Target, a putative transcriptional regulator from Deinococcus (possibly a single domain of it): MPTSTRAAGTNRKRPRHPIDHSARLGRVVQRLREEQEMSQETLADLAGIDRTYVSMLERGLHRVSLELAAAVAGAFDLTLTQLMERVDREPKVKVKPARRAQTKSPS

Starting binder, a nanobody (VHH) of 123 residues: QVQLVESGGGLVQAGGSLRLSCAASESILSFKFIGWFRQAPGPEREFVATINIDSGRIYYRNSVKGRFTISRDNAKNTVYLQMNNMKPEDTAVYYCAARVPDPTVPFVLKTYWGQGTQVTVSS

Modelled complex:
């Protein structure tokens, strides 16, 4: 999809706009959680979801339903609107080509 | 409807202690978690401590670890926050929070809040 320019190439079938907002939501959620001094497990408990789901959400790897977004907002005592305002202000994800890819350490 | 009633707030000198109580209107064993948040003058309510009811795991905000202890008495449907070695930055309204499965909306927990109790730490 066209978030990346897509140009007529037929060589990619990427999702379009959902990926960008998922990445922005993930960064907002990660920042809020870290500001609250929460572990991912704590956030998962407060939102009523699995911890691995929090990890995927923060990395932008998951499509997030309105209900899940509202649950996450509630874990920070925000309304869905307040959370989305932060998402709208988050810079679009521009992953620089990895000049020095991190070594593949887990972490 | 879950009702939560906090008590035990007040004025304390730095270095002192207070114990907050939160009485729930129904069995806390039916909750997913119960815990404490606080709001100082400023925009955000911040996490303090919580208990996951199913697992028994306890989580603390890093800045209160070692000074605060959350505990519960299931028979009294009450959760406690023991606050020791209190500091002026602990000054806030403290809220009890319970999160309960919402049977009508999957994956969403309903959060119930108490009315809050003021804690003020003077130097």
């Amino acid at each position: 999809m066209p978030t990346s320019t897509r140009a007529a190439g037929t060589n990619r079938k990427r999702p379009r706009h959902p990926i960008d907002h998922s990445a922005r939501l993930g960064r907002v959620v990660q920042r809020l959680r870290e500001e609250q001094e929460m572990s991912q497990e704590t956030l998962a408990d407060l939102a009523g979801i699995d911890r691995t789901y929090v990890s995927m959400l923060e990395r932008g790897l998951h499509r997030v339903s309105l209900e899940l977004a509202a649950a996450v907002a509630g874990a920070f005592d925000l309304t869905l609107t307040q959370l989305m305002e932060r998402v709208d202000r988050e810079p679009k994800v521009k992953v620089k080509p990895a000049r020095r890819a991190q070594t593949k350490s887990p972490s | 409807q879950v009702q939560l009633v906090e008590s035990g707030g007040g004025l304390v000198q730095a270095g002192g202690s207070l114990r907050l109580s939160c009485a729930a209107s129904e069995s806390i064993l039916s909750f997913k978690f119960i815990g404490w948040f606080r709001q100082a003058p400023g925009p955000e309510r911040e996490f303090v401590a919580t208990i996951n009811i199913d697992s028994g795991r306890i989580y603390y905000r890093n800045s209160v670890k070692g000074r605060f202890t959350i505990s519960r008495d299931n028979a009294k449907n009450t959760v406690y926050l023991q606050m020791n070695n209190m500091k002026p930055e602990d000054t806030a309204v403290y809220y009890c929070a319970a999160r309960v499965p919402d049977p009508t909306v999957p994956f969403v927990l309903k959060t119930y809040w108490g009315q809050g109790t003021q804690v003020t730490v003077s130097s």

Residues were numbered sequentially along each chain, not by an antibody scheme. The site was a largely helical, acidic surface of the target, including Glu35, Gln36, Glu41, Thr42, Asp45 and Leu46 in helices and Glu37, Met38 and Asp77 in loops. Every structure was computed, and every binding outcome was a prediction drawn from the modelled interface, not a measurement.

In the starting binder, CDR1 residue Phe33 packed on target Asp45 and Leu46. From CDR2, Asn52 and Tyr59 hydrogen-bonded to target Asp45, and Arg57 formed a salt bridge with target Glu41. Framework residues Arg45, Phe47, Arg61, Asn62 and Ser63 engaged the target stretch from Gln36 to Met38, while Trp113 lay against target Asp77. Binder Glu44 paired with target Arg86 but sat close to the like-charged Glu35. Each mutant was made from, and compared with, the best design so far.

R99Q/L109Y was examined first, and the predicted call was a large reduction in binding. Both positions lay in CDR3, where Arg99 had grazed target Leu46, Gly74 and Ala75, and Leu109 had grazed target Leu46. The mutations removed a positive charge and added a bulky ring. No reliable pose emerged, and the faint original contacts did not explain so large a loss.

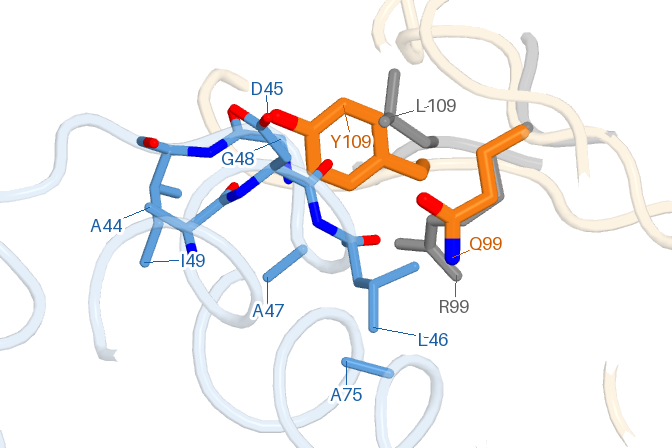
R99Q/L109Y laid onto the earlier pose near target Asp45, Leu46 and Ala75, with old side chains in gray, new ones in orange and target residues in blue. Dashes in these pictures mark polar contacts in a single prediction; some don't hold up in repeat predictions, and the text doesn't count them.

Swapped into the best design so far, F33L/L109E was predicted to impair binding. Leucine replaced the flat binder ring that had rested on target Asp45 and Leu46, while glutamate put a negative charge near hydrophobic target Leu46 on an already acidic face. Either could have been unfavorable, but the complex could not be modelled with confidence.

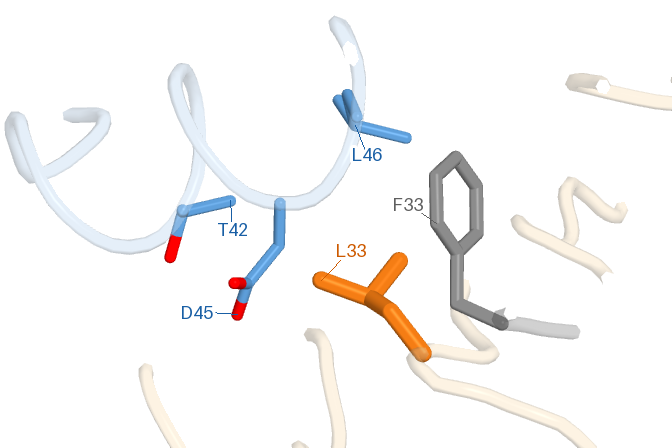
F33L beside target Thr42, Asp45 and Leu46.

For Y59T/R99F, the verdict was that predicted binding worsened. Binder Tyr59 had packed along target Glu41, Thr42 and Asp45 besides donating or accepting its hydrogen bond. Threonine kept a hydroxyl but probably lacked the reach for this role, and phenylalanine removed the charge at binder position 99. The mutant's placement was uncertain.

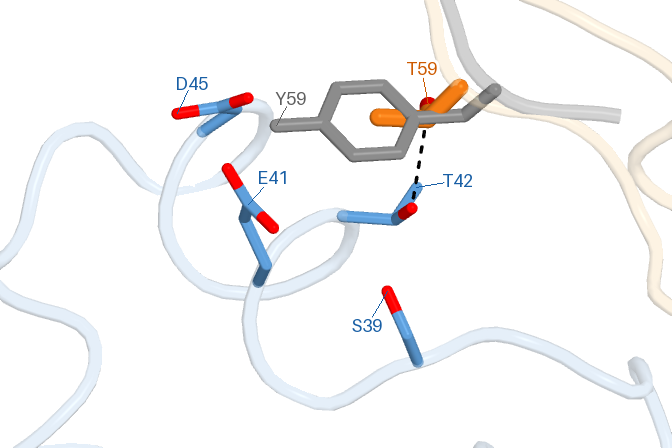
Y59T beside target Glu41, Thr42 and Asp45.

Following N52L/R99I, the complex showed greatly impaired predicted binding. Leucine was similar in size to binder Asn52 but could not reproduce its hydrogen bond to target Asp45, and isoleucine put a branched, uncharged group in place of binder Arg99. With no dependable pose, the loss could not be assigned to either mutation.

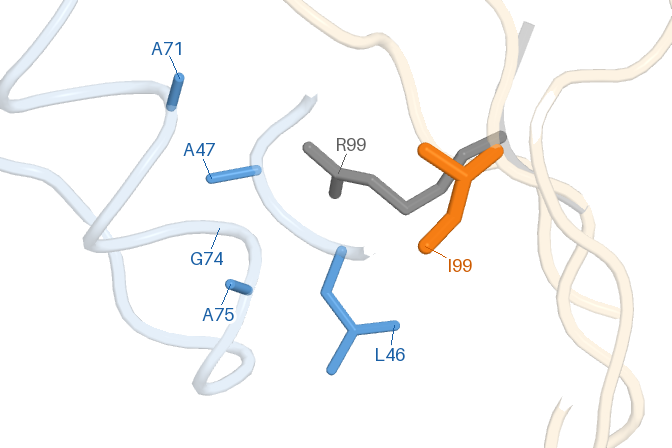
R99I laid onto the earlier pose near target Leu46, Gly74 and Ala75.

The Y59L/R99I mutant was predicted to be affinity-reducing. It again carried isoleucine at binder position 99, this time with a leucine that had neither the ring nor the hydroxyl that Tyr59 had presented to target Glu41, Thr42 and Asp45. A purely aliphatic group was plausibly a poor partner for that polar patch, although the model did not settle on a binding mode.

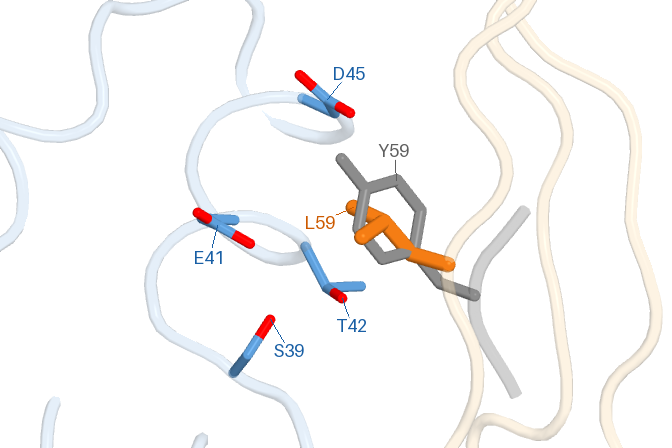
Y59L beside target Glu41, Thr42 and Asp45.

The predicted effect of F33P/L109M, judged against the best design so far, was neutral. Binder Pro33 still packed on target Asp45 and Leu46, suggesting that this contact did not require an aromatic ring. Binder Met109 brushed target Leu46, Ala47 and Gly48. Elsewhere, binder Arg57 lost its salt bridge with target Glu41, and binder Tyr59 its hydrogen bond to target Asp45. The mutations were not kept.

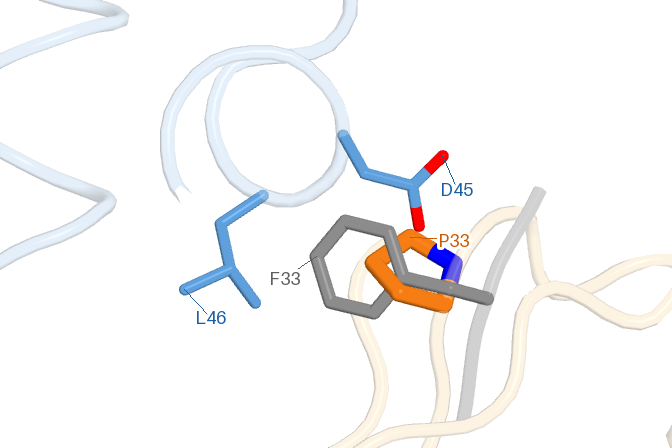
F33P beside target Asp45 and Leu46.

N52D/P106H was examined next, and the predicted call was essentially no change in binding. Binder Asp52 gave up the hydrogen bond to target Asp45, as might be expected between carboxylates, and His106 in CDR3 lost the proline's light touch on target Glu67. The pose shifted: binder Tyr59 gained packing on target Leu46 but left Glu41, while binder Phe33 and Phe47 came away from target Asp45 and Thr42, respectively. The rearrangement may have absorbed the lost bond, and the starting design was retained.

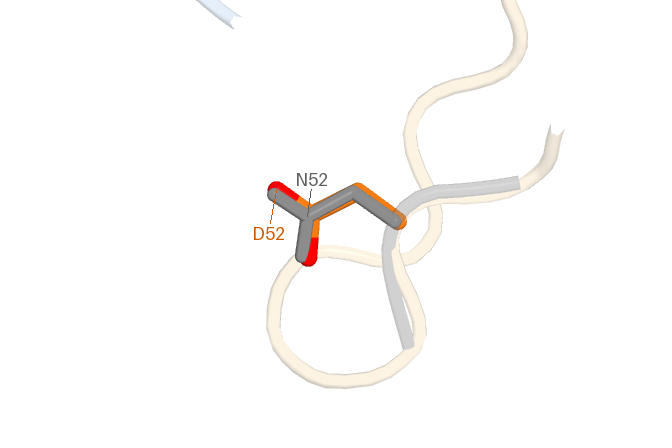
N52D, with the old binder laid onto the new pose and no target residue close enough to be drawn.

Introduced into the best design so far, T50F/R99Y was predicted to weaken binding. Binder Thr50, in CDR2, and Arg99 had each made only glancing contact with target Leu46. Placing aromatic rings at both positions may have crowded that residue, but no trustworthy pose was available to show it.

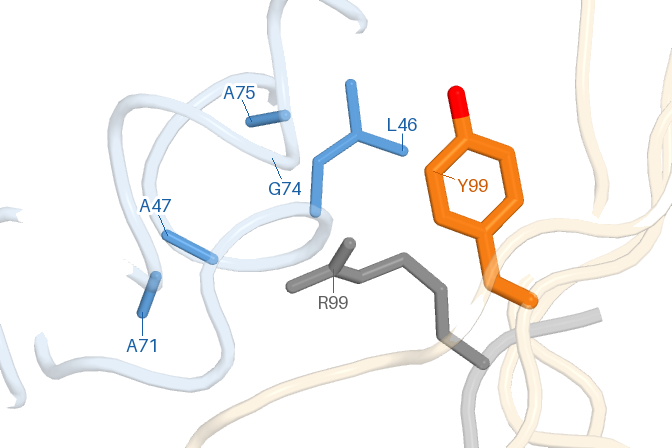
R99Y beside target Leu46, Gly74 and Ala75.

The verdict on R99L/L109V was poorer predicted binding. Binder position 99 became aliphatic and position 109 shorter, and the resulting complex was poorly defined. Although hydrophobic groups might have seemed suited to target Leu46 and Ala75, every uncharged replacement of Arg99 to this point had accompanied a loss, always alongside another mutation.

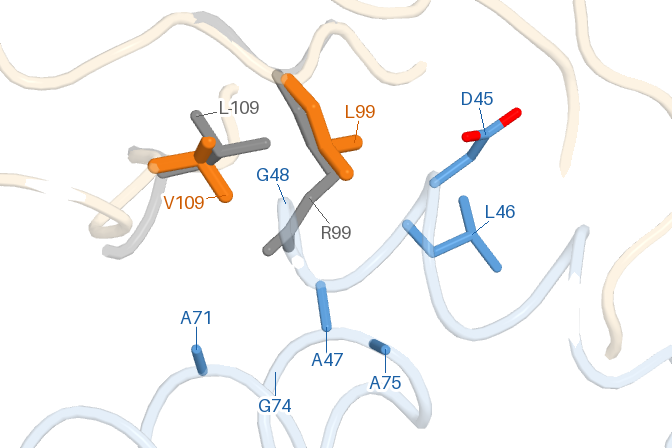
R99L/L109V laid onto the earlier pose near target Leu46, Ala47, Gly74 and Ala75.

Following T50S/N52G, the complex showed impaired predicted binding. Serine removed a methyl group from binder position 50, near target Leu46, and glycine removed the binder amide that had bonded to target Asp45. Trimming both may have left CDR2 less well supported, though the mutant could not be placed with any certainty.

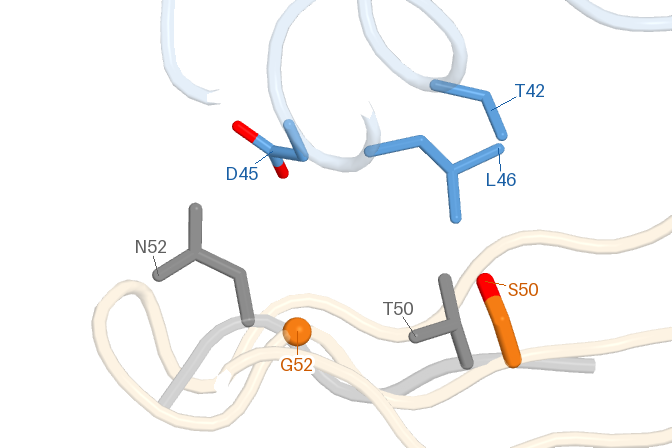
T50S/N52G beside target Thr42, Asp45 and Leu46.

The R99G/V105I mutant was predicted to be affinity-neutral. Binder Gly99 had no lasting contact, whereas Ile105 in CDR3 just reached target Glu67, which the valine had not steadily done. Binder Leu109 gained packing on target Ala47, and binder Phe33 lost it on target Asp45. A charge at position 99 was thus dispensable in this combination, hinting that side-chain shape had contributed to the earlier losses. Neither mutation was carried forward.

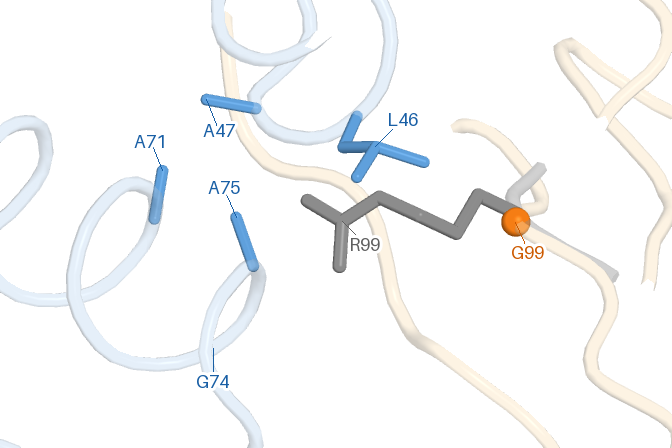
R99G beside target Leu46, Gly74 and Ala75.

The predicted effect of F33M/Y59V on binding was a reduction. Both binder rings that had lain against target Asp45 were replaced, by a flexible methionine and a short valine, and the hydrogen bond from position 59 was no longer possible. The pose was unreliable, but the result resembled those of the other mutants lacking Tyr59.

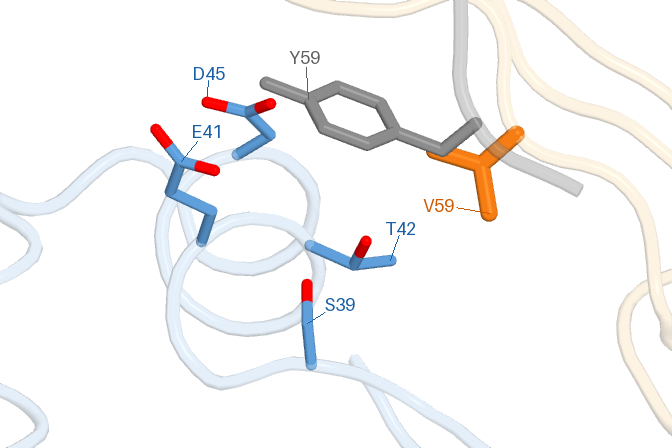
Y59V beside target Glu41, Thr42 and Asp45.

T50V/R99K was then examined, and the predicted call was a large enhancement of binding. Binder Lys99 packed on target Leu46, which the arginine had only grazed. Its slender chain may have fitted there better while preserving a positive charge on an acidic face. Binder Val50 made no persistent contact, and binder Asn62 lost its backbone hydrogen bond and packing with target Glu37. The contacts only partly explained the gain, and neither mutation was tested alone. Both were carried forward in the new best design so far.

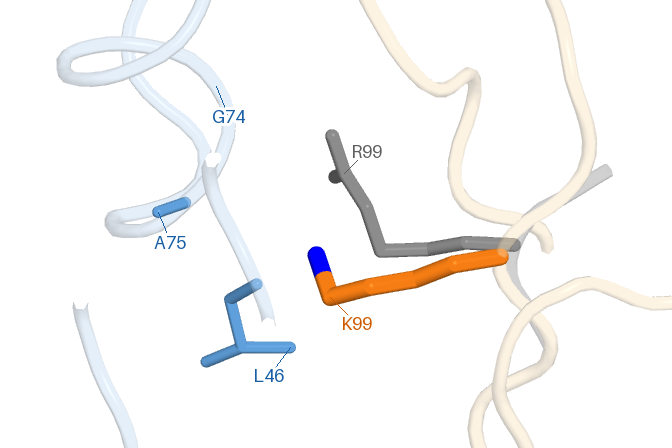
R99K near target Leu46, Gly74 and Ala75, with the old binder laid onto the new pose.

Swapped into this design, N52S/Y59W was predicted to impair binding severely. The mutations altered both binder side chains that had hydrogen-bonded to target Asp45. Serine may have been too short to reach it, and tryptophan, though aromatic, was larger than tyrosine and lacked its hydroxyl. No convincing pose was obtained.

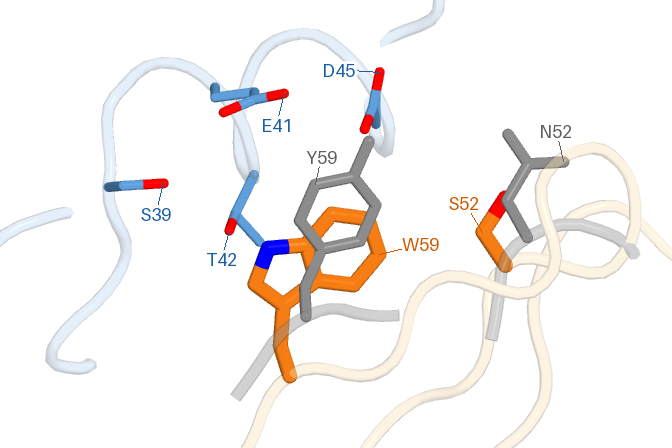
N52S/Y59W beside target Glu41, Thr42 and Asp45.

For N52R/V108G, the verdict was much poorer predicted binding. Binder Arg52 replaced the asparagine's hydrogen bond with packing and a salt bridge to target Asp45, while CDR3 position 108 had no stable contact before or after. These contacts did not account for the loss. The arginine may have been awkward to accommodate, or the glycine may have loosened the loop.

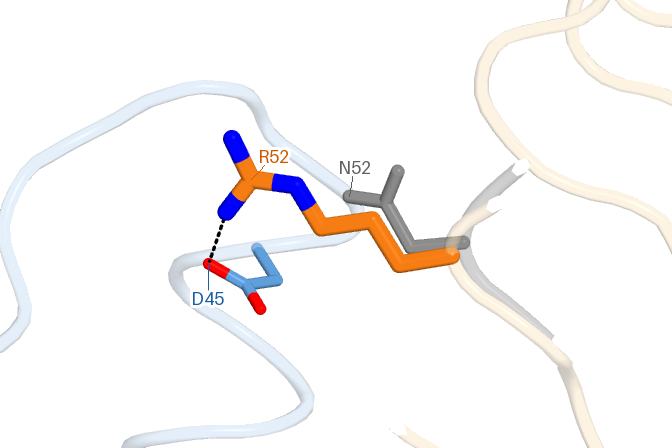
N52R beside target Asp45.

Following F33S/F107V, the complex showed greatly impaired predicted binding. Binder Ser33 no longer held target Asp45 and Leu46, and Val107 in CDR3 only skimmed target Glu67, with which the phenylalanine had made no steady contact. Binder Val50 and Asn52 gained packing on target Leu46 and Asp45, respectively, but binder Lys99 came off Leu46. A small polar residue at position 33 probably left this patch poorly covered.

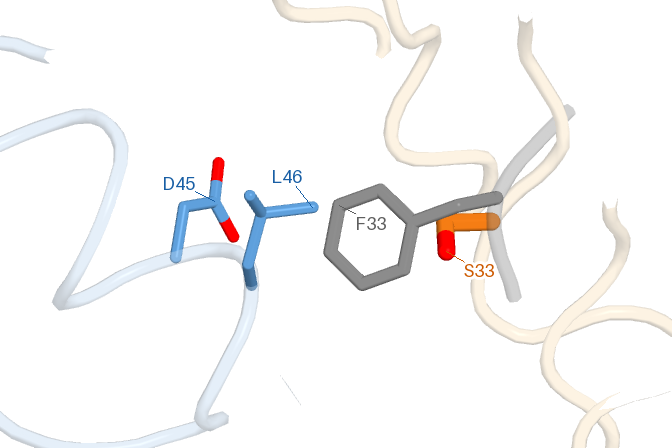
F33S beside target Asp45 and Leu46.

The V105L/F107V mutant was predicted to be affinity-enhancing. Neither original CDR3 residue had been in steady contact, but binder Val107 now packed on target Glu67 and binder Leu105 lightly touched target Ala70. Binder Thr111 also gained a hydrogen bond to target Asp77, suggesting that the loop had settled closer to the target. Because F107V was tolerated here, F33S was the likelier cause of the preceding loss. Both mutations were kept.

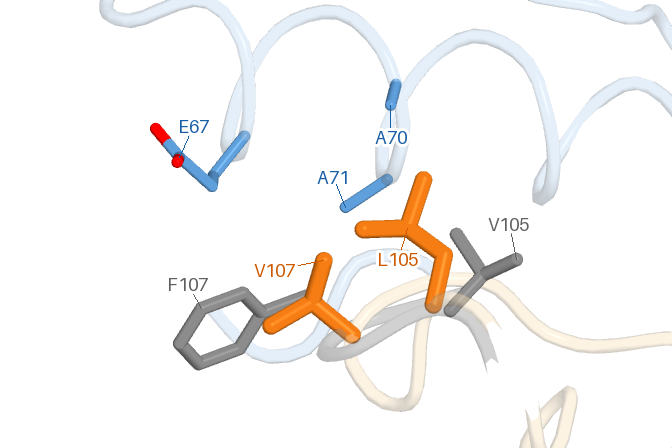
V105L/F107V beside target Glu67, Ala70 and Ala71.

The best design overall was T50V/R99K/V105L/F107V, which had a confidently modelled interface and was predicted to bind far better than the start.

Final binder: QVQLVESGGGLVQAGGSLRLSCAASESILSFKFIGWFRQAPGPEREFVAVINIDSGRIYYRNSVKGRFTISRDNAKNTVYLQMNNMKPEDTAVYYCAAKVPDPTLPVVLKTYWGQGTQVTVSS

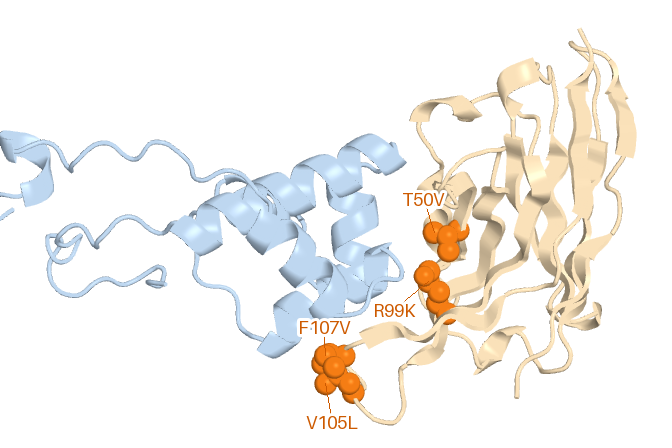
The whole final complex, with the target in pale blue, the binder in pale orange and side chains that differ from the start as orange spheres.

Taken together, the predictions favored a binder that covered target Asp45 and Leu46 with Phe33, hydrogen-bonded to Asp45 through Asn52 and Tyr59, and placed Lys99 against Leu46, with valine at binder position 50. The best design met target Glu41 and Glu37 with Arg57 and Arg61, and kept its framework hydrogen bonds to target Gln36 and Glu37, although those binder positions were never varied. In CDR3, the predictions favored aliphatic residues at 105 and 107, with Val107 and Val108 packing on target Glu67 and Ala70, and Thr111 bonding to target Asp77.

The predictions disfavored mutants that replaced binder Tyr59, put glutamine or a bulky hydrophobic residue at 99, or put leucine, methionine or serine at 33. At 52, only aspartate was tolerated, with a shifted pose, and even a new salt bridge did not ensure better predicted binding. Because all mutations were made in pairs, these preferences for individual positions remained inferences.